# Editing a minibinder against small nuclear ribonucleoprotein E

The target is small nuclear ribonucleoprotein E from saccharomyceta.

Target sequence: MTGRGGGGGGGRRVLLPPINMIFKLLQTNSTVSIWLYEQIAIRIEGKIRGFDEFMNLVIDDAIEVGQVTKTNETETRRPLGRILLKGDNVSLIQSLSG

Starting minibinder: ESAIERLRRFLSLIYGEEQAEQRRRIVDTARRSSGEILIIAPLKSKSPNRLQFLVKLKGGELAIFPKTANEPIRGPLPLEEVKRAIEAARAQ

In silico complex, binder last:
């Protein structure tokens, strides 16, 4: 499947492996929303600057976005700068820039 | 069957009733998004070789990739094989 891209294999259609998706988001300087497995009350928004095969992510211009919940009536935003997110805590990655 | 409905069925395999809100939020964002979404869904297990699934959704397509700790991502797998992998992991 993938991993043979140097030889002209896959990776240019809709079935790109997850790592290739992350690489594309990095290359295009996309702003992403990142959901956390252990904490649904917050999400991280920012730009991916580094990653590995375990989905550990370096996020630049990171913002902690507090979600509206039963106990929090408004979205909050707190700048975090540059952070490392451990891959086993990442539950969803979504591009916000389209 | 749509990619959203396949996503719902997959999430029902991974997340129990106590995680119904999490499932609902994931499906809602997938329905509203025009871009790529990657979902990382770990399977709760007693095993140190924790199984997780990387679920990619883009443009009406859904692909599910199993991953165990310290091993490369495999797949993709059809939902029927994903179900069997979950059942096998839970029997351990």
């Amino acid at each position: 499947m993938t991993g043979r891209g140097g030889g002209g294999g896959g990776g240019r259609r809709v079935l790109l492996p997850p790592i290739n998706m992350i690489f594309k988001l990095l290359q295009t300087n996309s702003t992403v929303s990142i959901w956390l497995y252990e904490q649904i009350a917050i999400r991280i928004e920012g730009k991916i600057r580094g990653f590995d095969e375990f989905m550990n992510l370096v996020i630049d211009d990171a913002i902690e976005v507090g979600q509206v919940t039963k106990t929090n009536e408004t979205e909050t935003r707190r700048p975090l700068g540059r952070i490392l997110l451990k891959g086993d805590n990442v539950s969803l990655i979504q591009s916000l820039s389209g | 069957e749509s990619a959203i409905e396949r996503l719902r069925r997959f999430l029902s395999l991974i997340y129990g009733e106590e995680q119904a809100e999490q499932r609902r939020r994931i499906v809602d964002t997938a329905r509203r998004s025009s871009g790529e979404i990657l979902i990382i869904a770990p399977l709760k297990s007693k095993s140190p070789n924790r199984l997780q699934f990387l679920v990619k959704l883009k443009g009406g397509e859904l692909a599910i990739f199993p991953k165990t700790a310290n091993e490369p991502i495999r797949g993709p797998l059809p939902l029927e094989e994903v179900k069997r992998a979950i059942e096998a992991a839970r029997a351990q």

All structures here are computer models, and all binding effects are predicted from them rather than measured.

## The pairing strand and the proline patch

The first variant, p.Thr29Ser + p.Ile37Val + p.Leu38Tyr, is predicted to be strongly deleterious. In the starting design, helical Thr29 touches target Trp35 and hydrogen-bonds to target Gln94. On the binder's first strand, Ile37 lies against target Leu92 and Gln94, while Leu38 pairs backbones with target Ile93 and nestles against target Pro18, Met21 and Ile22. Trimming two side chains and crowding this nonpolar site with tyrosine could each hurt, but the variant cannot be placed reliably.

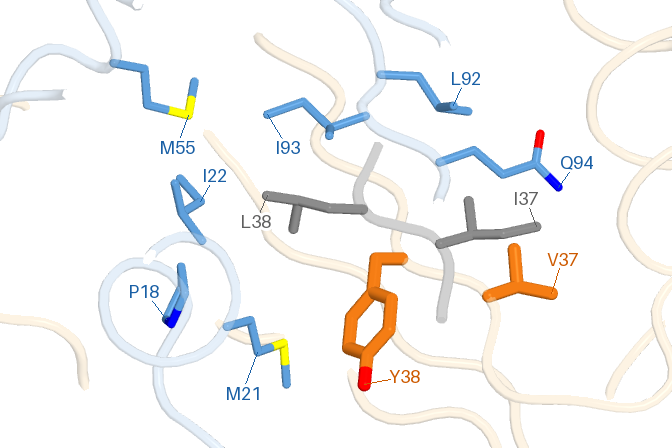
The p.Leu38Tyr and p.Ile37Val edits near target Pro18, Met21, Ile22 and Leu92, with old side chains gray, new ones orange and target residues blue. The close-ups each come from a single predicted structure, whose polar contacts are dashed; the discussion ignores those that don't recur across predictions.

Predicted affinity is also much lower with p.Phe65Ile + p.Lys67Arg. Phe65, on the binder's third strand, covers target Pro17 and Pro18, whereas Lys67 only grazes target Glu53 and Phe54. Aromatic rings stack well on proline, so losing the ring is a plausible cause, though no trustworthy model emerges to check it.

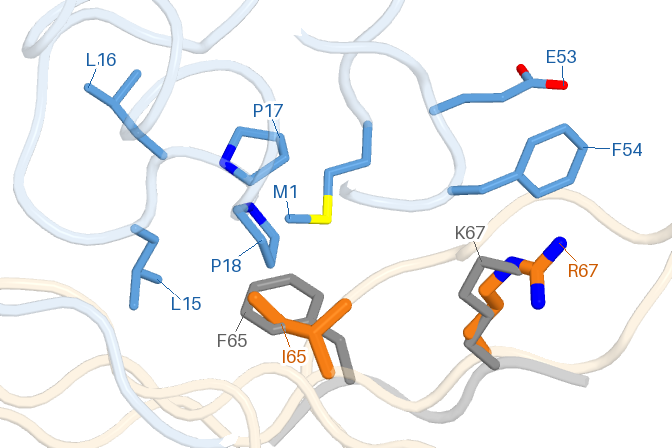
The p.Phe65Ile and p.Lys67Arg edits, laid onto the parent's pose, near target Pro17, Pro18, Glu53 and Phe54.

The pair p.Glu36Trp + p.Lys56Gln is predicted to be deleterious. Trp36, in a binder loop, touches target Met21 just as glutamate did. On the second strand, Gln56 loses lysine's contact with target Met21 and its hydrogen bond to the target Leu16 backbone. The binder shifts and its Thr29 hydrogen bond breaks, so the larger ring apparently offers little compensation.

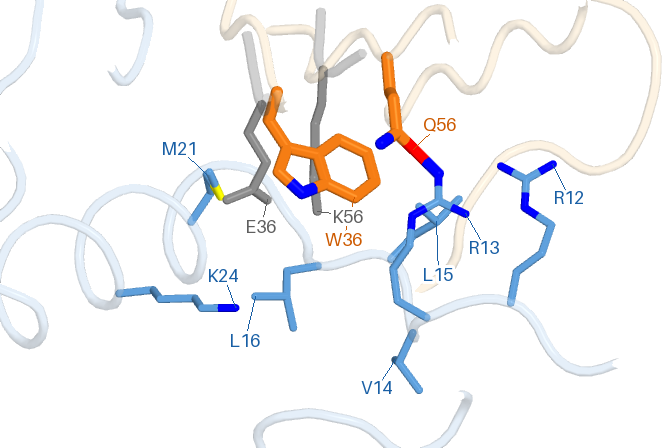
The p.Glu36Trp and p.Lys56Gln edits near target Leu16, Met21 and Lys24.

With p.Pro42Met + p.Phe65Ala, predicted affinity is lower. Binder position 42, on the first strand, trades target Tyr37 for Asp88, a poor partner for nonpolar methionine. Ala65 retains target Pro18 but uncovers Pro17. Despite new contacts elsewhere, the Thr29 hydrogen bond disappears again. The starting design remains the parent.

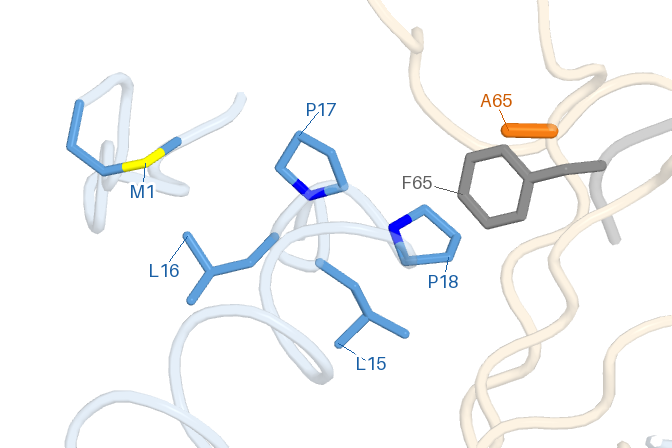
The p.Phe65Ala edit beside target Pro17 and Pro18.

Next, p.Gly35Asn + p.Leu54Phe is predicted to be beneficial. Loop residue Gly35 had no lasting contact, but asparagine hydrogen-bonds to the target Ser95 backbone. On the second strand, Phe54 keeps leucine's contact with target Pro18 and extends to target Met55, probably filling the nonpolar patch better. Either edit could be responsible, and both enter the new parent.

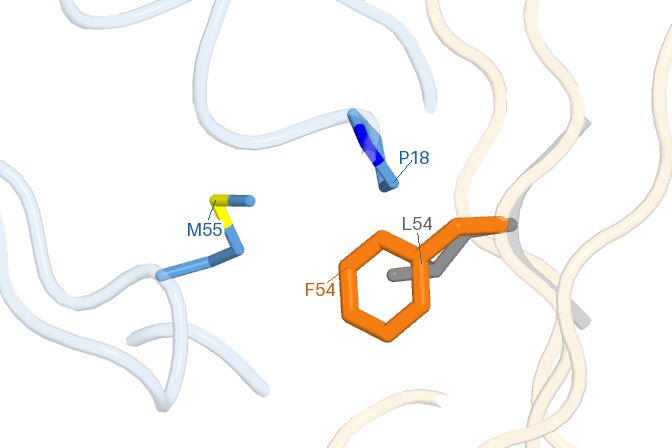
The p.Leu54Phe edit beside target Pro18 and Met55.

## Around target Tyr37, Asp88 and Trp35

For p.Tyr15Phe + p.Pro42Arg + p.Phe65Tyr, predicted affinity is higher. Where Pro42 simply rested on target Tyr37, Arg42 adds a hydrogen bond from its own backbone, which proline cannot donate. It also reaches target Asp88 and bonds to the backbones of target Gly87, Asp88 and Val90, a natural setting for its positive, donor-rich tip. Loop residue Phe15 mostly withdraws from target Tyr37, and Tyr65 covers both target prolines, where this parent's phenylalanine covered only Pro17. Arginine is the likeliest contributor, although it is not isolated. All three edits are carried forward.

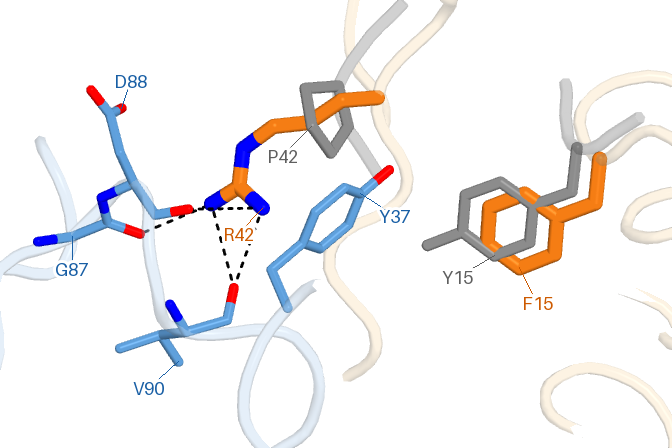
The p.Pro42Arg and p.Tyr15Phe edits with target Tyr37, Gly87, Asp88 and Val90.

The combination p.Arg25Lys + p.Leu38Ile is predicted to be strongly deleterious. Helical Arg25 lies on target Trp35 and Ile40, despite the like charge of nearby target Arg43. Lysine, lacking arginine's flat end, keeps neither contact. Ile38 preserves the strand pairing but no longer packs against target Ile93. The binder moves, and its Thr29 and Asn35 contacts go too, suggesting that shape matters even in conservative edits.

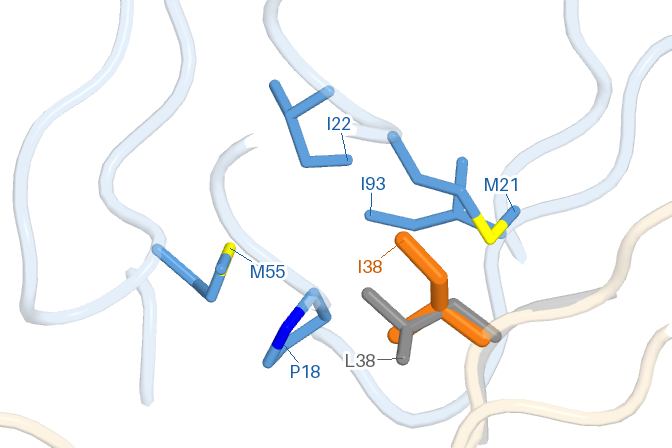
The p.Leu38Ile edit among target Pro18, Met21, Ile22, Met55 and Ile93.

By contrast, p.Glu21Gln + p.Lys67Arg is predicted to be neutral. Arg67 improves on lysine's glancing touch, lying against target Glu53 and Phe54 and bonding to the Glu53 backbone. However, helical Gln21 leaves target Ile40, and binder Arg42 loses its bonds to target Tyr37 and Asp88. Gains and losses may cancel, and the parent is kept.

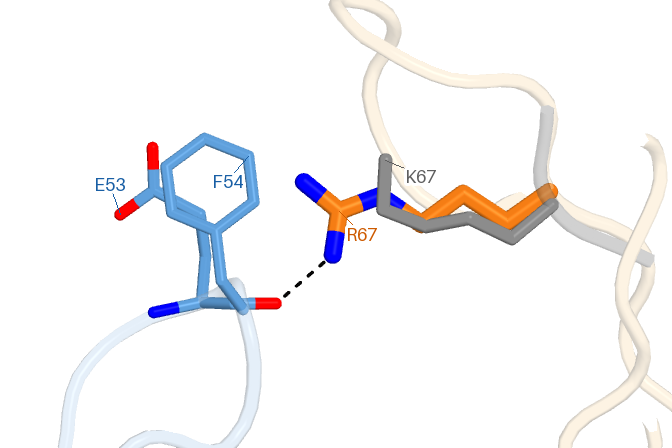
The p.Lys67Arg edit beside target Glu53 and Phe54.

Predicted affinity falls sharply with p.Leu38Phe + p.Ile40Arg. Both binder positions keep their backbone pairing, but Phe38 exchanges target Ile22 for Met55. Arg40 abandons isoleucine's packing on target Met55 and Val90 for a salt bridge with target Asp88 and a bond to the Gly87 backbone. Meanwhile, binder Arg42 loses much of its hold there. The arginines seem to compete for one site, so the salt bridge may merely replace existing interactions.

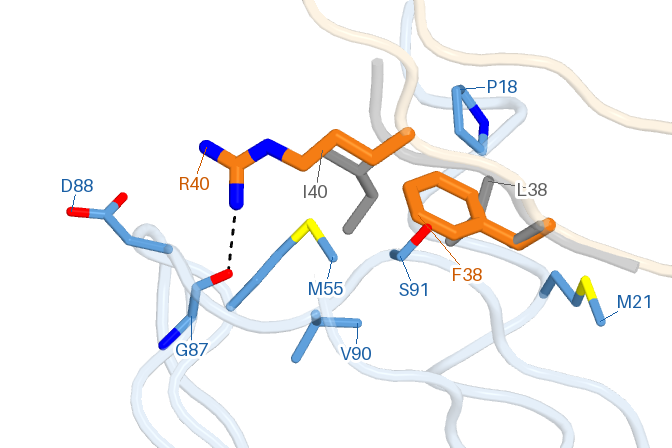
The p.Leu38Phe and p.Ile40Arg edits near target Pro18, Met55, Gly87, Asp88 and Val90.

## The flanking loops and the strand edge

The variant p.Asn35Asp + p.Ile73Val is predicted to be deleterious. Aspartate lacks asparagine's side-chain donor and loses the bond to the target Ser95 backbone, only brushing that loop. Val73, in another binder loop, keeps target Pro18 and adds Pro17. The lost bond, or the added negative charge, may explain the result.

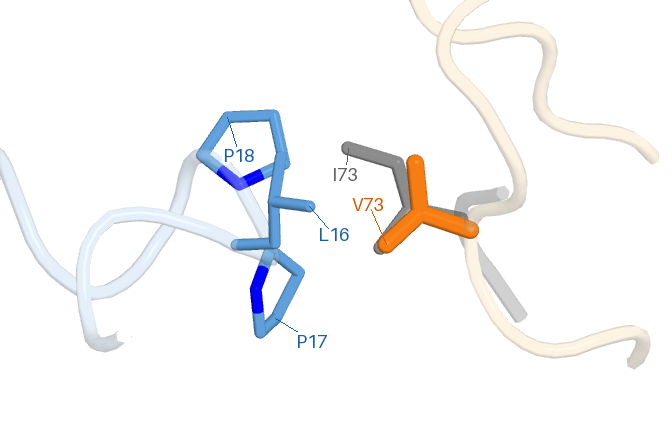
The p.Ile73Val edit near target Leu16, Pro17 and Pro18.

Lower affinity is also predicted for p.Glu36Gln + p.Ile40Val. Binder Gln36 still touches target Met21. Val40 remains paired with target Ser91 and packs against it, but no longer reaches target Met55 or Val90. Valine is probably too short for this nonpolar site.

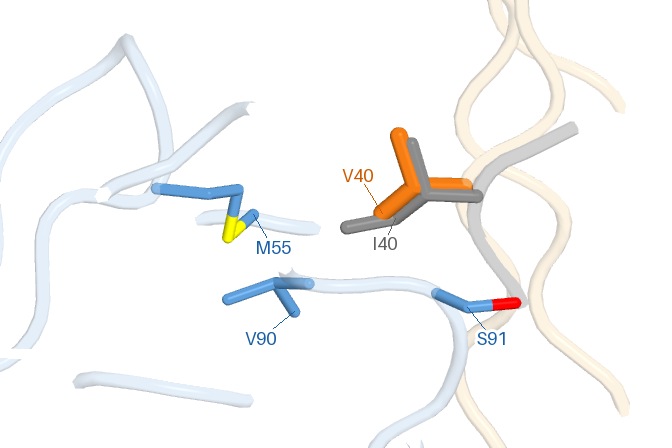
The p.Ile40Val edit near target Met55, Val90 and Ser91.

The edits p.Phe15Leu + p.Arg74Glu are predicted to be strongly deleterious. These binder loop residues only skim target Tyr37 and Leu16, respectively, and their replacements make no stable contact. Yet the binder repositions: its Arg25 leaves target Trp35, where Val27 and Ala30 arrive, and its Ile26 leaves target Leu92. The small local losses do not explain so large an effect.

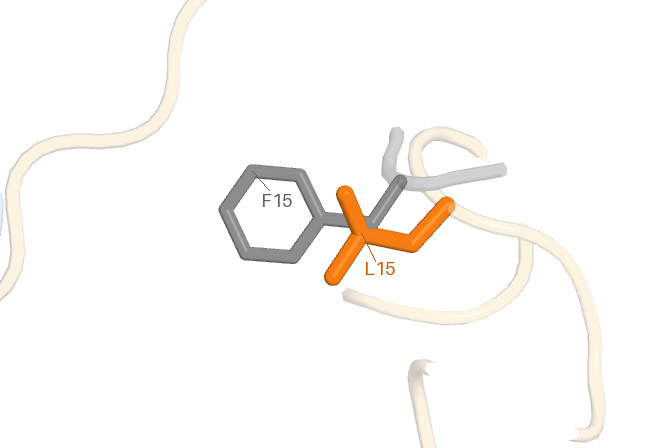
The p.Phe15Leu edit, with the old binder laid onto the new pose and no target residue close enough to draw.

## The binder helix and the region around target Leu16

With p.Arg23Leu + p.Arg31Val + p.Ile73Leu, predicted affinity is far lower. Neither helical arginine has a persistent target contact in the parent, while Ile73 touches target Pro18. The variant yields no dependable complex, so contacts offer no explanation. Replacing charged helix residues with nonpolar ones might disturb the binder itself.

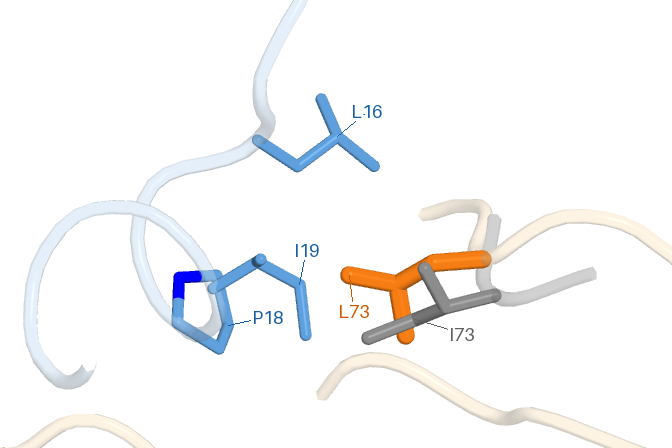
The p.Ile73Leu edit near target Leu16, Pro18 and Ile19.

The pairing p.Lys56His + p.Ile73Leu is predicted to be beneficial. His56 keeps this parent's lysine contact with target Pro17 but gives up Met21. Leu73 spreads beyond target Pro18 onto Leu16 and Ile19, and binder Tyr65 also gains target Leu16. Broader nonpolar coverage is a reasonable explanation, though histidine may contribute. Leu73 is thus tolerated, which casts suspicion on the preceding helix edits. This variant becomes the parent.

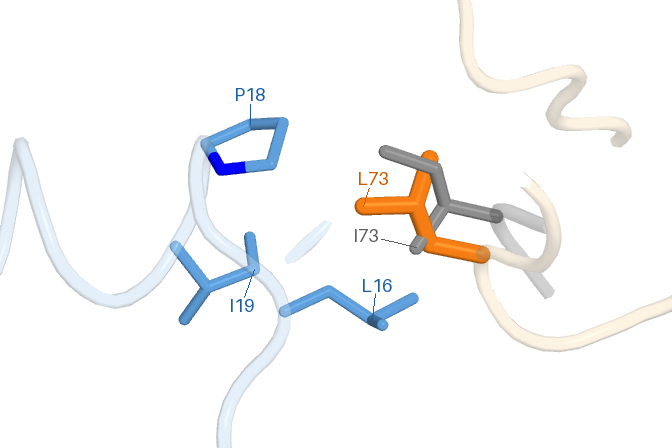
The p.Ile73Leu edit with target Leu16, Pro18 and Ile19.

## Target strand residues 91 to 95 and their neighbors

Predicted affinity is essentially unchanged by p.Asn35Gly + p.Ile40Leu. Glycine removes asparagine's contacts with target Gln94 and Ser95, and binder Ser33 and Ile37 also release Gln94. Leu40 keeps the strand pairing and target Met55, though not Val90. The Asn35 bond therefore looks dispensable here, unless leucine compensates. Neither edit is kept.

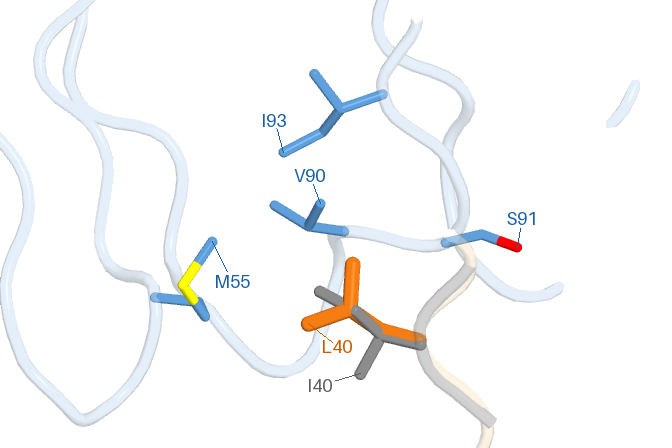
The p.Ile40Leu edit near target Met55, Val90, Ser91 and Ile93.

The variant p.Asn35Leu + p.Arg42Thr + p.Phe54Asn is predicted to be strongly deleterious. Leu35 swaps its hydrogen bond for contact with target Leu96 and Gly98. Thr42 loses arginine's network and scarcely reaches target Tyr37. Polar Asn54 keeps target Pro18 but loses Met55, and binder Ile40, His56 and Leu73 shed contacts as well. Several sites weaken together, so no single edit can be blamed.

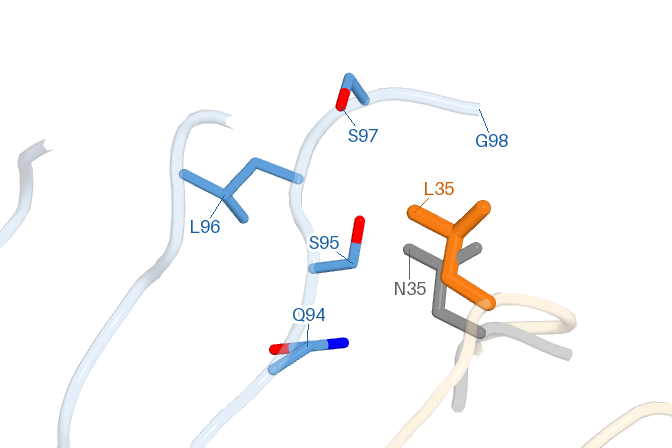
The p.Asn35Leu edit near target Gln94, Ser95, Leu96, Ser97 and Gly98.

## The interface as a whole

The best design is the parent formed by p.Lys56His + p.Ile73Leu, which also carries p.Tyr15Phe + p.Gly35Asn + p.Pro42Arg + p.Leu54Phe + p.Phe65Tyr. Its interface is modelled with confidence, and its predicted affinity is far higher than the starting design's.

Final sequence: ESAIERLRRFLSLIFGEEQAEQRRRIVDTARRSSNEILIIARLKSKSPNRLQFFVHLKGGELAIYPKTANEPLRGPLPLEEVKRAIEAARAQ

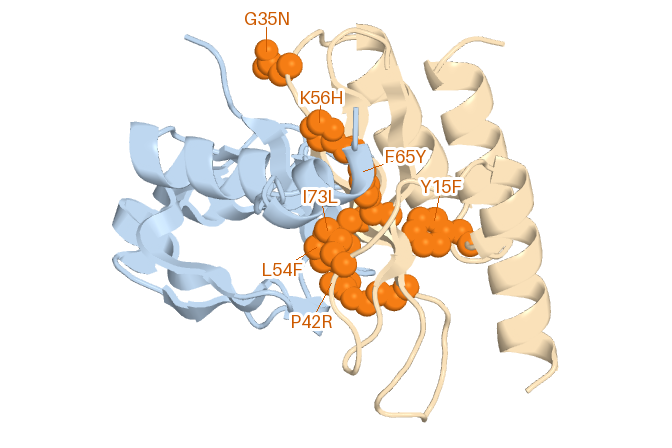
The final complex, with the target pale blue, the binder pale orange and side chains that differ from the start as orange spheres.

The predictions favor a binder strand that pairs with target Ser91 and Ile93, carrying leucine at 38 and isoleucine or leucine at 40. They favor arginine at binder position 42, bonding to the target backbone around Asp88, and Arg25, Ile26 and Thr29 over target Trp35. The nonpolar patch formed by target Leu16 to Ile19 and Met55 appears to suit aromatic rings at binder positions 54 and 65, with Leu73 and His56 alongside. At binder position 35, asparagine or glycine seems acceptable.

Because edits came in groups, the cautions are inferences. The predictions disfavor replacing binder Leu38, putting a short or charged side chain at 40, shortening Arg42, and removing the rings at 54 or 65. They also argue for care with binder residues 15, 23, 31 and 74, which hardly meet the target yet were changed in variants with much lower predicted affinity.